# Editing a nanobody against a DUF985 protein

The target is a DUF985 domain-containing protein from Parvularculaceae.

Target sequence: MRQLTAEDVIAEFRLLPHPFDGWYARIETSVAHPVRYHYLIRSGEYAAWHRTGGRLVVTHIDGAPLTLTLSDGGRATRSHILHESREHSCMVEDTEWRTWESLGHWSLMIVSAERKSHFLRWSLAPDDWHPEPG

Starting nanobody: EVQLAESGGGLVEPGGSLRLSCAASGRTFSDLFMGWGRQAPGKQRELVATIDHDGITRYVDSVKGRFTISRDNAKNTVYLQMNSLKPEDTAVYYCNAAYDSDDDYLEQSWGQGTQVTVSS

Predicted complex (target, then binder):
């Protein structure tokens, strides 16, 4: 029995390329908010360091564990390893720069975003930017 | 809704160059996150270059150093300069715009595509 590849998951969930790397699709719900997405990141893909205009909740739902790294105001970092059987979700404040990466072939998440977390209010860091050492 | 119109594709020899253009309308252009995707036969469509509303660019590794994305907000136009073209770059190239929908979701619009063929 073959393990699912990232491409199998992308096709099954009809995921689209995300502008910050990775793959996403809107989750239709009966309520207007929070807005919710499936989000997949593959081995070797990294979310660029970014912030949003509002709070996010990132929940791991399938695949390899996810490392979520946060930096409040661009200062020293802290990391969470998200996995469905352990710490499976993390709240991210709008003041926190964040990035994430998969610890295996792929990781699948649900990202839930407050209304104020509009794409137009996302800030993307340049490729060579890193938080200041703590 | 965002309308996108690509131009500039064609047939070119390996090592050659092409410049793609895409005009956008229907939303305030300076609010759009612009990009170029491509789809080779039998492959999934993938973004290869993006430029955000602040001008920050990102590229996939296979095109870094060869492709340059740029935008002209006065002309509502995004460009892709493609240099040192390889046969592996043969694909339909699609303009892409990402923006917030009226119900607060990240939405994307794609153009109709322009064929780029790199062959000797």
């Amino acid at each position: 029995m073959r393990q699912l590849t990232a491409e199998d998951v992308i096709a099954e969930f009809r995921l689209l390329p995300h502008p910050f790397d990775g793959w996403y699709a809107r989750i239709e719900t009966s309520v207007a908010h929070p807005v919710r997405y499936h989000y997949l990141i593959r081995s070797g893909e990294y979310a660029a360091w970014h912030r949003t205009g509002g709070r996010l909740v990132v929940t791991h739902i399938d695949g390899a564990p996810l490392t979520l790294t946060l930096s409040d105001g661009g200062r020293a970092t802290r990391s969470h390893i998200l996995h469905e059987s352990r710490e499976h979700s993390c709240m991210v404040e709008d003041t926190e720069w964040r990035t994430w990466e998969s610890l295996g072939h792929w990781s699948l998440m649900i990202v839930s975003a407050e209304r104020k977390s509009h794409f137009l209010r996302w800030s993307l860091a340049p490729d060579d930017w890193h938080p200041e050492p703590g | 809704e965002v309308q996108l119109a690509e131009s500039g594709g064609g047939l070119v020899e390996p090592g050659g160059s092409l410049r793609l253009s895409c005009a956008a309308s229907g939303r305030t252009f300076s609010d759009l996150f612009m990009g170029w995707g491509r789809q080779a036969p039998g492959k999934q469509r993938e973004l290869v270059a993006t430029i955000d509303h602040d001008g920050i660019t990102r590229y996939v590794d296979s095109v870094k150093g060869r492709f340059t994305i740029s935008r002209d907000n006065a002309k509502n136009t995004v460009y892709l300069q493609m240099n040192s073209l390889k046969p592996e770059d043969t694909a339909v190239y699609y303009c892409n715009a990402a923006y917030d929908s009226d119900d607060d979701y990240l939405e994307q619009s794609w153009g109709q595509g322009t064929q780029v063929t790199v062959s000797s």

All structures and outcomes here are computed predictions, with no binding measurements behind them.

## The CDR3 loop

What does D100E do to the starting design, our first template? Binder D100 (numbered sequentially along the chain) rests against target H118, F119 and L120 and hydrogen-bonds to the backbone of the last two. The edit is expected to enhance affinity, and this candidate becomes the template. E100 lies against target S117, F119 and L120 and hydrogen-bonds to H118. The charge is unchanged, so the benefit probably comes from longer reach.

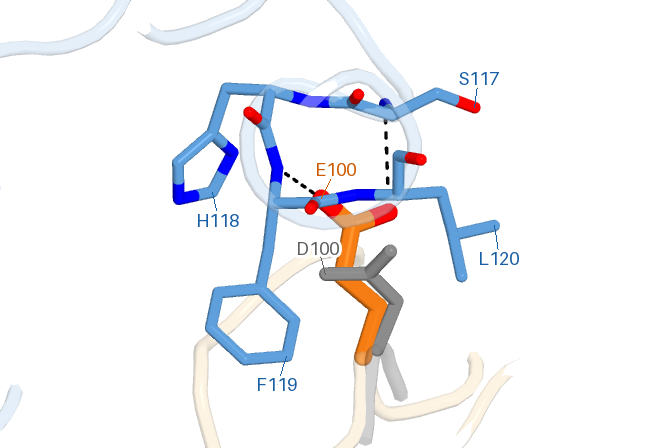
D100E beside target S117, H118, F119 and L120, with the old side chain gray, the new one orange and target residues blue. The close-ups each come from a single predicted structure, whose polar contacts are dashed; the text counts only contacts that most of the models share.

How does E107W fare, given that binder E107 forms a salt bridge with target R26? It is expected to reduce affinity sharply. The tryptophan still touches R26, but binder Y105 loses its hydrogen bonds to the target backbone. An aromatic ring against this arginine seems a poor substitute for an opposite charge.

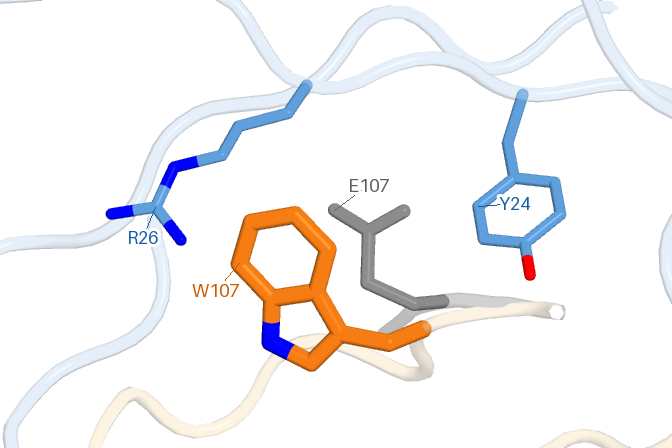
E107W with target Y24 and R26.

What happens with Q108F, where the binder's glutamine hydrogen-bonds to target Y24 and the backbone of P17? A large reduction in affinity is expected. F108 contacts target H18, P19 and Y24, but its side chain can make neither bond, and the added nonpolar surface apparently does not repay that loss.

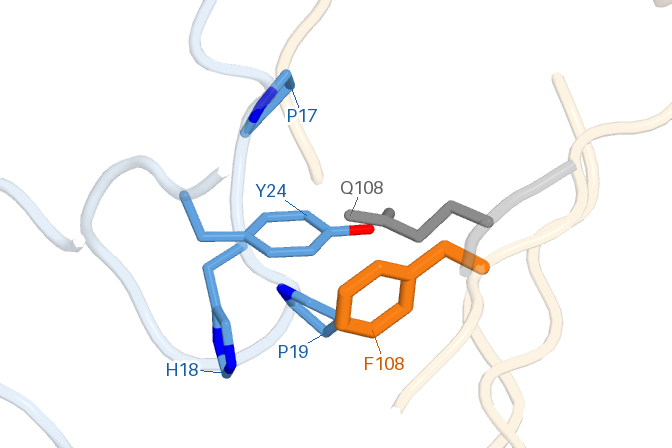
Q108F among target P17, H18, P19 and Y24.

What is the effect of removing a hydroxyl with Y105F? Binder Y105 lies against target R26, V35 and Y37 and hydrogen-bonds to the backbone of I27 and R36. This candidate is expected to reduce affinity. The ring keeps its neighbors while the hydrogen bonds disappear, suggesting that a polar link to the target backbone matters here.

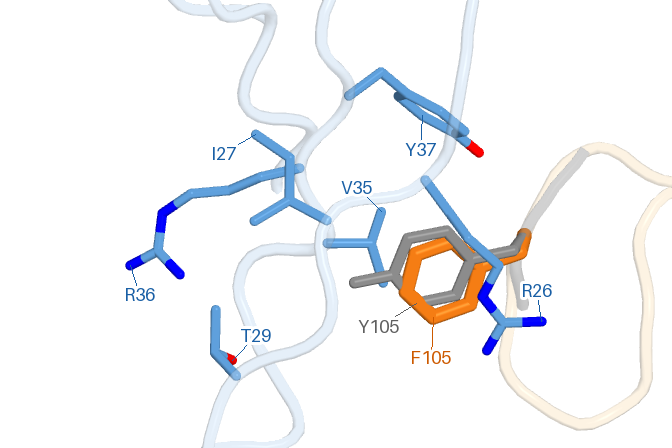
Y105F with target R26, I27, V35, R36 and Y37.

And what of removing a charge with D104N? In the template, binder D104 touches and hydrogen-bonds to target H33. Affinity is expected to stay about the same, so the template is kept. N104 rests on target R115 instead, which implies that the charge and the H33 contact are both replaceable.

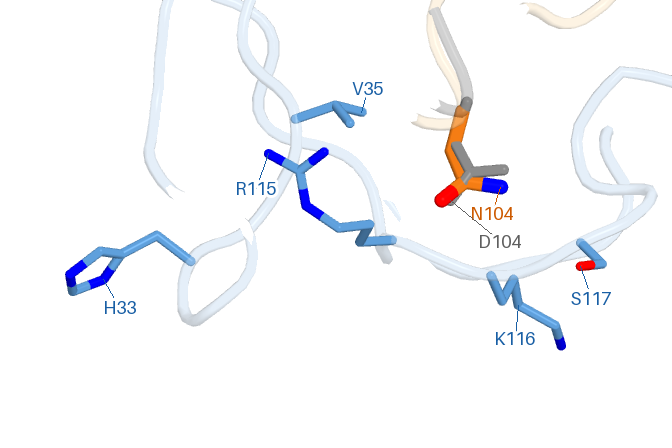
D104N near target H33, V35 and R115.

What if a whole stretch changes, as in D103Y/D104S/Y105W/L106Y? Binder D103 pairs with target R26, and D104 and Y105 make the contacts described above. Binder L106 sits against target Y24, Y37 and F119. Together the edits are expected to reduce affinity.

The binder shifts, and its larger rings find many partners: Y103 meets target H33 and V35, W105 reaches target Y39, L56 and W100, and Y106 hydrogen-bonds to target D21. Binder S104 bonds to the target backbone. Meanwhile, CDR2 loses its hold on target L124 and P126. That loss may outweigh the gains, though no single edit can be blamed.

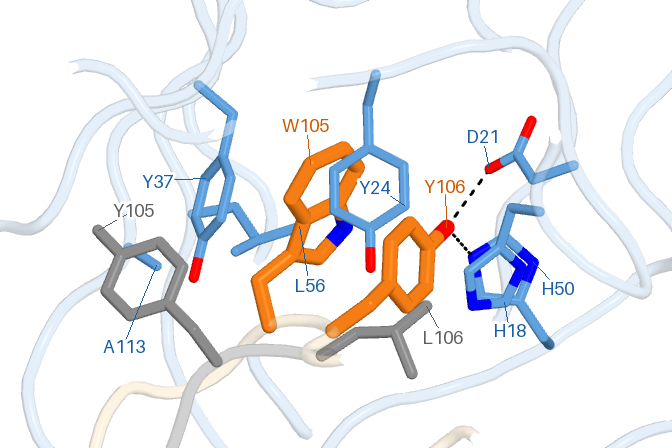
Y105W/L106Y near target H18, D21, Y24, Y37 and L56, with the old binder laid onto the new pose.

How does D104P compare, putting proline in place of the aspartate that bonds to target H33? It is expected to enhance affinity and is carried into the template. P104 nestles against target V35, G54, A113, E114 and R115, while binder Y105 trades its earlier backbone partners for that of target R26. The proline ring probably suits this partly nonpolar patch and may also stiffen the loop.

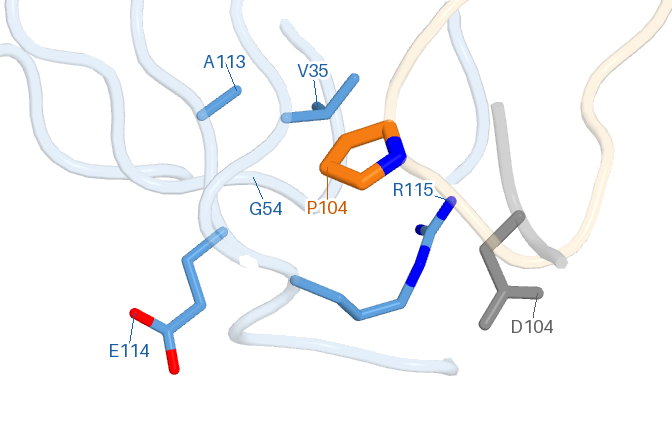
D104P with target V35, G54, A113, E114 and R115, the old binder overlaid on the new pose.

## CDR1 and CDR2 alongside CDR3

What does D52R bring to CDR2, where binder D52 only grazes target L124? The edit is expected to reduce affinity. R52 settles against L124 and binder R58 gains a salt bridge to target D21, but binder H53 loses its packing against target R121 and its bond to the W122 backbone. The long, positive side chain may unsettle its neighbor.

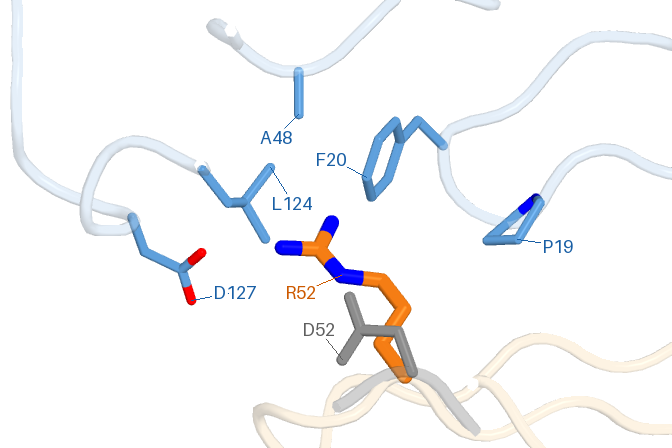
D52R near target P19, F20, A48, L124 and D127, with the old binder superposed on the new pose.

What follows from F33I/H53S/E100S/Y105E? Binder F33 touches target F20 and W122, and binder H53 bonds to target R121 and W122. In CDR3, E100 engages target R115 and W122, while Y105 lies across target Y24, A25, R26, V35 and Y37. This candidate is expected to reduce affinity greatly.

I33 keeps only target F20, and the two serines make little contact. E105 hydrogen-bonds to target H18 and W122 but leaves A25, R26 and V35. Losing the tyrosine ring is a plausible cause, although its effect cannot be separated from the others.

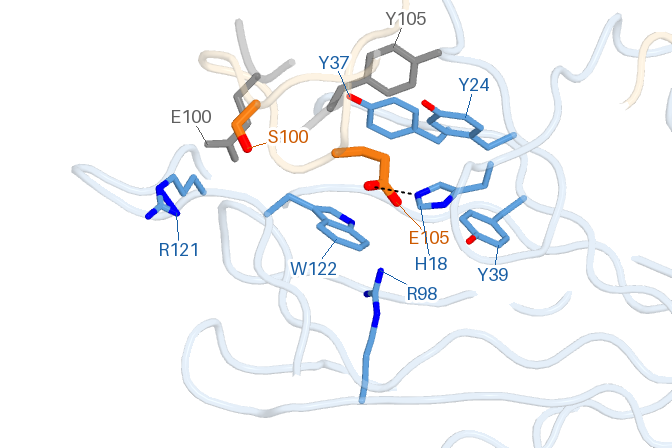
E100S/Y105E with target H18, Y24, Y37, R121 and W122.

How does the binder respond to S30A/E100Q/L106F/E107K? Its S30 brushes target R121, its E100 and E107 form salt bridges with target R115 and R26 respectively, and its L106 fits among target P19, F20, Y24 and W122. The combination is expected to reduce affinity steeply. No reliable bound arrangement emerges, so the new contacts are unknown. Repulsion between K107 and target R26 is one possible reason, and crowding by F106 is another.

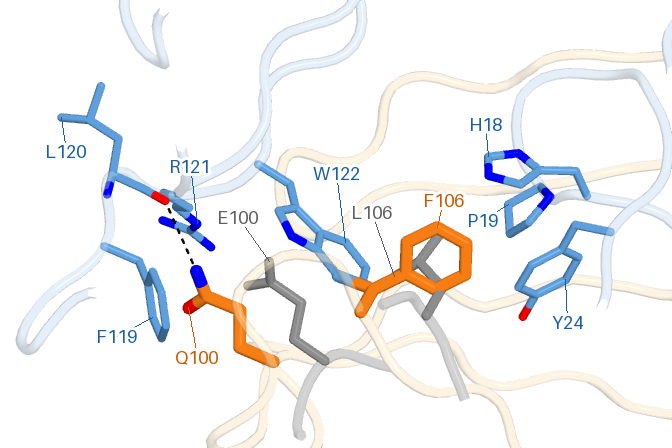
E100Q/L106F with target H18, P19, Y24, R121 and W122.

Does S30E make a difference in CDR1, where the serine lies just within reach of target R121? Predicted affinity is essentially unchanged, and the edit is not kept. A glutamate could in principle pair with that arginine, but E30 finds no lasting partner on the target.

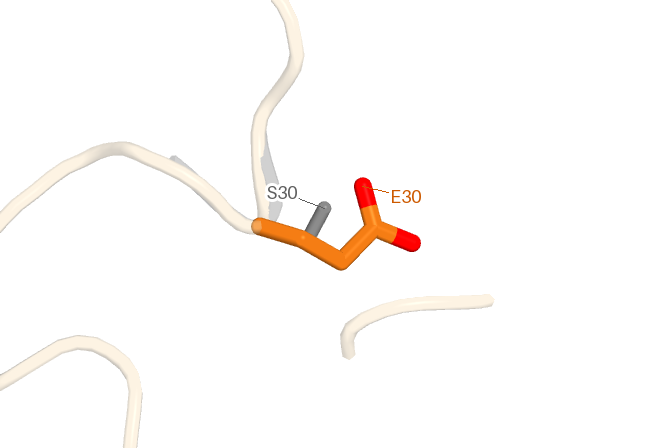
S30E, with no target residue near enough to draw.

What about I56W/R58H/P104H/Y105L, which spans two loops? Binder I56 rests on target L124 and P126, and binder R58 touches target A48 and pairs with D127. Binder P104 and Y105 cover the area around target V35. These edits are expected to reduce affinity severely, and the binder cannot be placed with confidence. With no contacts to inspect, one can only suspect that altering both loops removes too much support.

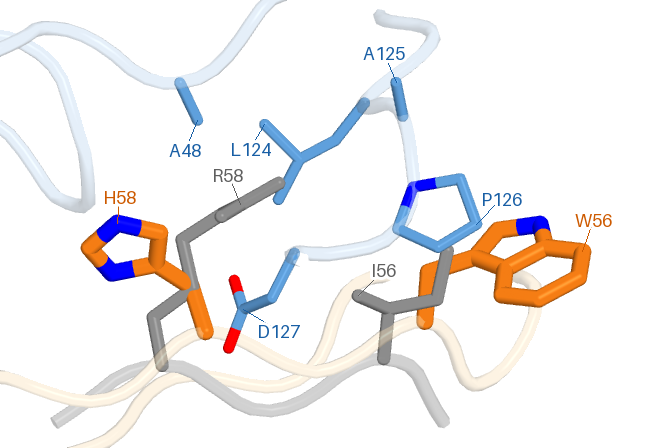
I56W/R58H beside target A48, L124, P126 and D127.

## The surfaces around target V35, F20 and W122

What does P104G do at the spot where the binder's proline meets target V35, G54, A113, E114 and R115? It is expected to reduce affinity. Glycine only skims target V35, Y37, K116 and H118, and the binder shifts, separating its L47 from target P17 and its I56 from target P126. This supports the idea that proline supplies both packing and rigidity.

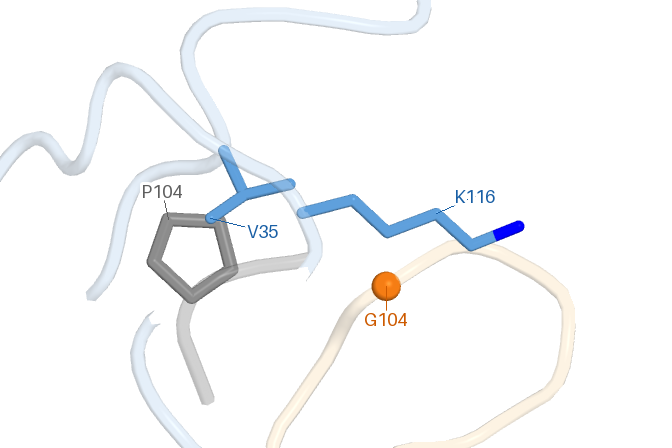
P104G near target V35 and K116, with the old binder laid onto the new pose.

Where does F33I/D52T/E100Q/D102E lead? Binder F33 contacts target F20 and W122, and binder E100 pairs with target R115 and bonds to W122. Binder D52 and D102 lightly touch target L124 and R115, respectively. The candidate is expected to enhance affinity and becomes the template.

T52 now sits against target F20 and L124. I33 keeps target F20, Q100 keeps target W122 without the salt bridge, and E102 remains peripheral. Binder L47 also gains target P19, and binder R58 pairs with target D21. A closer fit around F20 may explain the gain, but the credit belongs to the edits as a group. F33I and E100Q each appear earlier in a poorly rated candidate, so a combination's result is no verdict on each member.

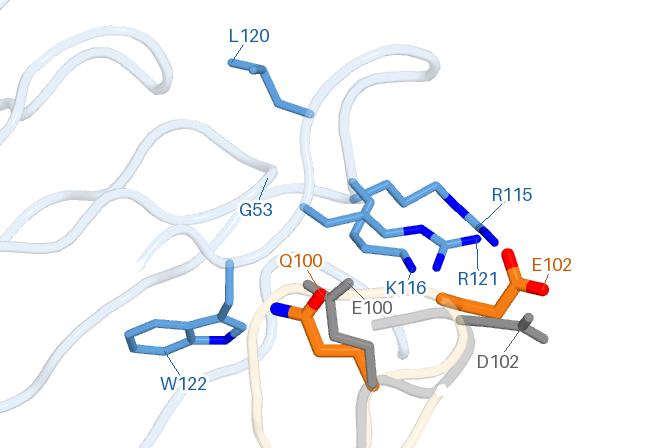
E100Q/D102E with target R115, K116, R121 and W122.

## CDR2 and the end of CDR3

How does D31E/I56L/Y59Q/L106N turn out? Binder D31 pairs with target R121, and binder I56 lies on target L124 and P126. The binder's Y59 has no stable contact, while its L106 meets target P19, Y24 and W122. A large reduction in affinity is expected. E31 and N106 disengage, Q59 stays uninvolved, and L56 retains only target L124. Polar asparagine probably suits the ring-lined site at 106 poorly, though the lost salt bridge may also contribute.

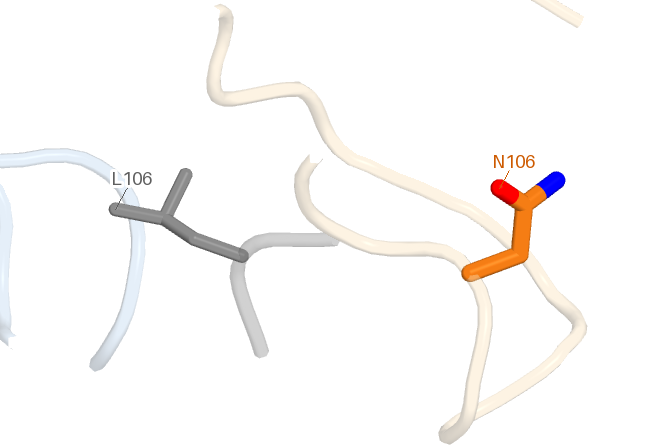
L106N with the old binder overlaid on the new pose and no target residue close enough to draw.

What comes of I56L/R58P/L106I/Q108M? Binder I56 and L106 have the template contacts just described. Binder R58 pairs with target D21 and D127, touches F20 and A48, and bonds to the Y46 backbone, while binder Q108 bonds to target P17 and Y24. The edits are expected to reduce affinity strongly. No dependable pose is found, so contacts cannot explain the result, but proline and methionine are unlikely to replace the polar interactions of arginine and glutamine.

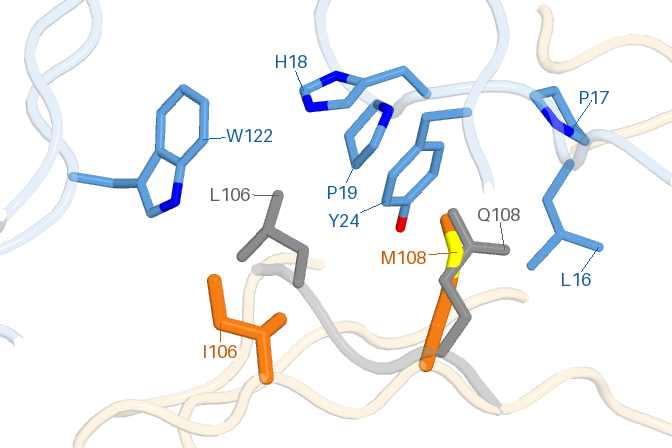
L106I/Q108M near target P17, P19, Y24 and W122, with the candidate laid onto the template's pose.

## The whole interface

The best design overall carries F33I/D52T/D100Q/D102E/D104P relative to the start. Together these edits are expected to enhance affinity greatly, and the interface is modelled with confidence.

Its sequence: EVQLAESGGGLVEPGGSLRLSCAASGRTFSDLIMGWGRQAPGKQRELVATITHDGITRYVDSVKGRFTISRDNAKNTVYLQMNSLKPEDTAVYYCNAAYQSEDPYLEQSWGQGTQVTVSS

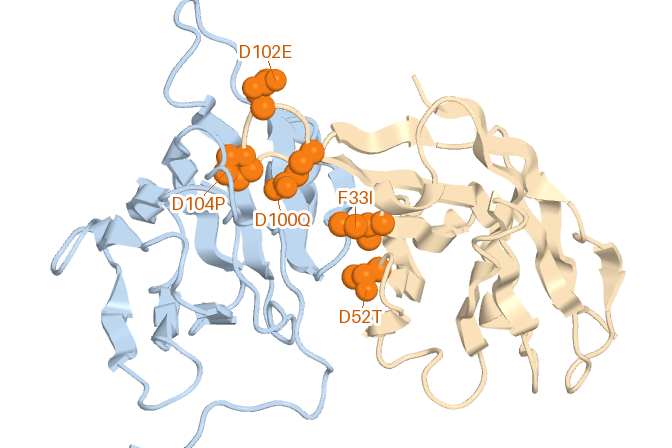
The final complex, with the target pale blue, the binder pale orange and the side chains that differ from the start as orange spheres.

What does this target want from a binder? The predictions favor a CDR3 that alternates close packing with specific polar contacts. Proline at 104 fits against target G54, L56 and A113. Tyrosine at 105 covers target Y24, V35 and Y37 while bonding to the backbone, and leucine at 106 sits among target P19, Y24 and W122. Glutamate at 107 pairs with target R26, and glutamine at 108 bonds to target P17 and Y24. Single edits support the choices at 104, 105, 107 and 108, whereas the case for 106 rests on combinations.

Outside CDR3, where the evidence is mostly from grouped edits, the predictions favor compact side chains at 33, 52 and 56 against target F20, L124 and P126. They also favor arginine at 58 for target D21 and D127, and aspartate at 31 for target R121. Position 100 appears to need reach more than charge, and position 30 seems to matter little. The predictions argue against glycine at 104, arginine at 52, removing the hydroxyl at 105, and trading the polar side chains at 107 or 108 for aromatic bulk.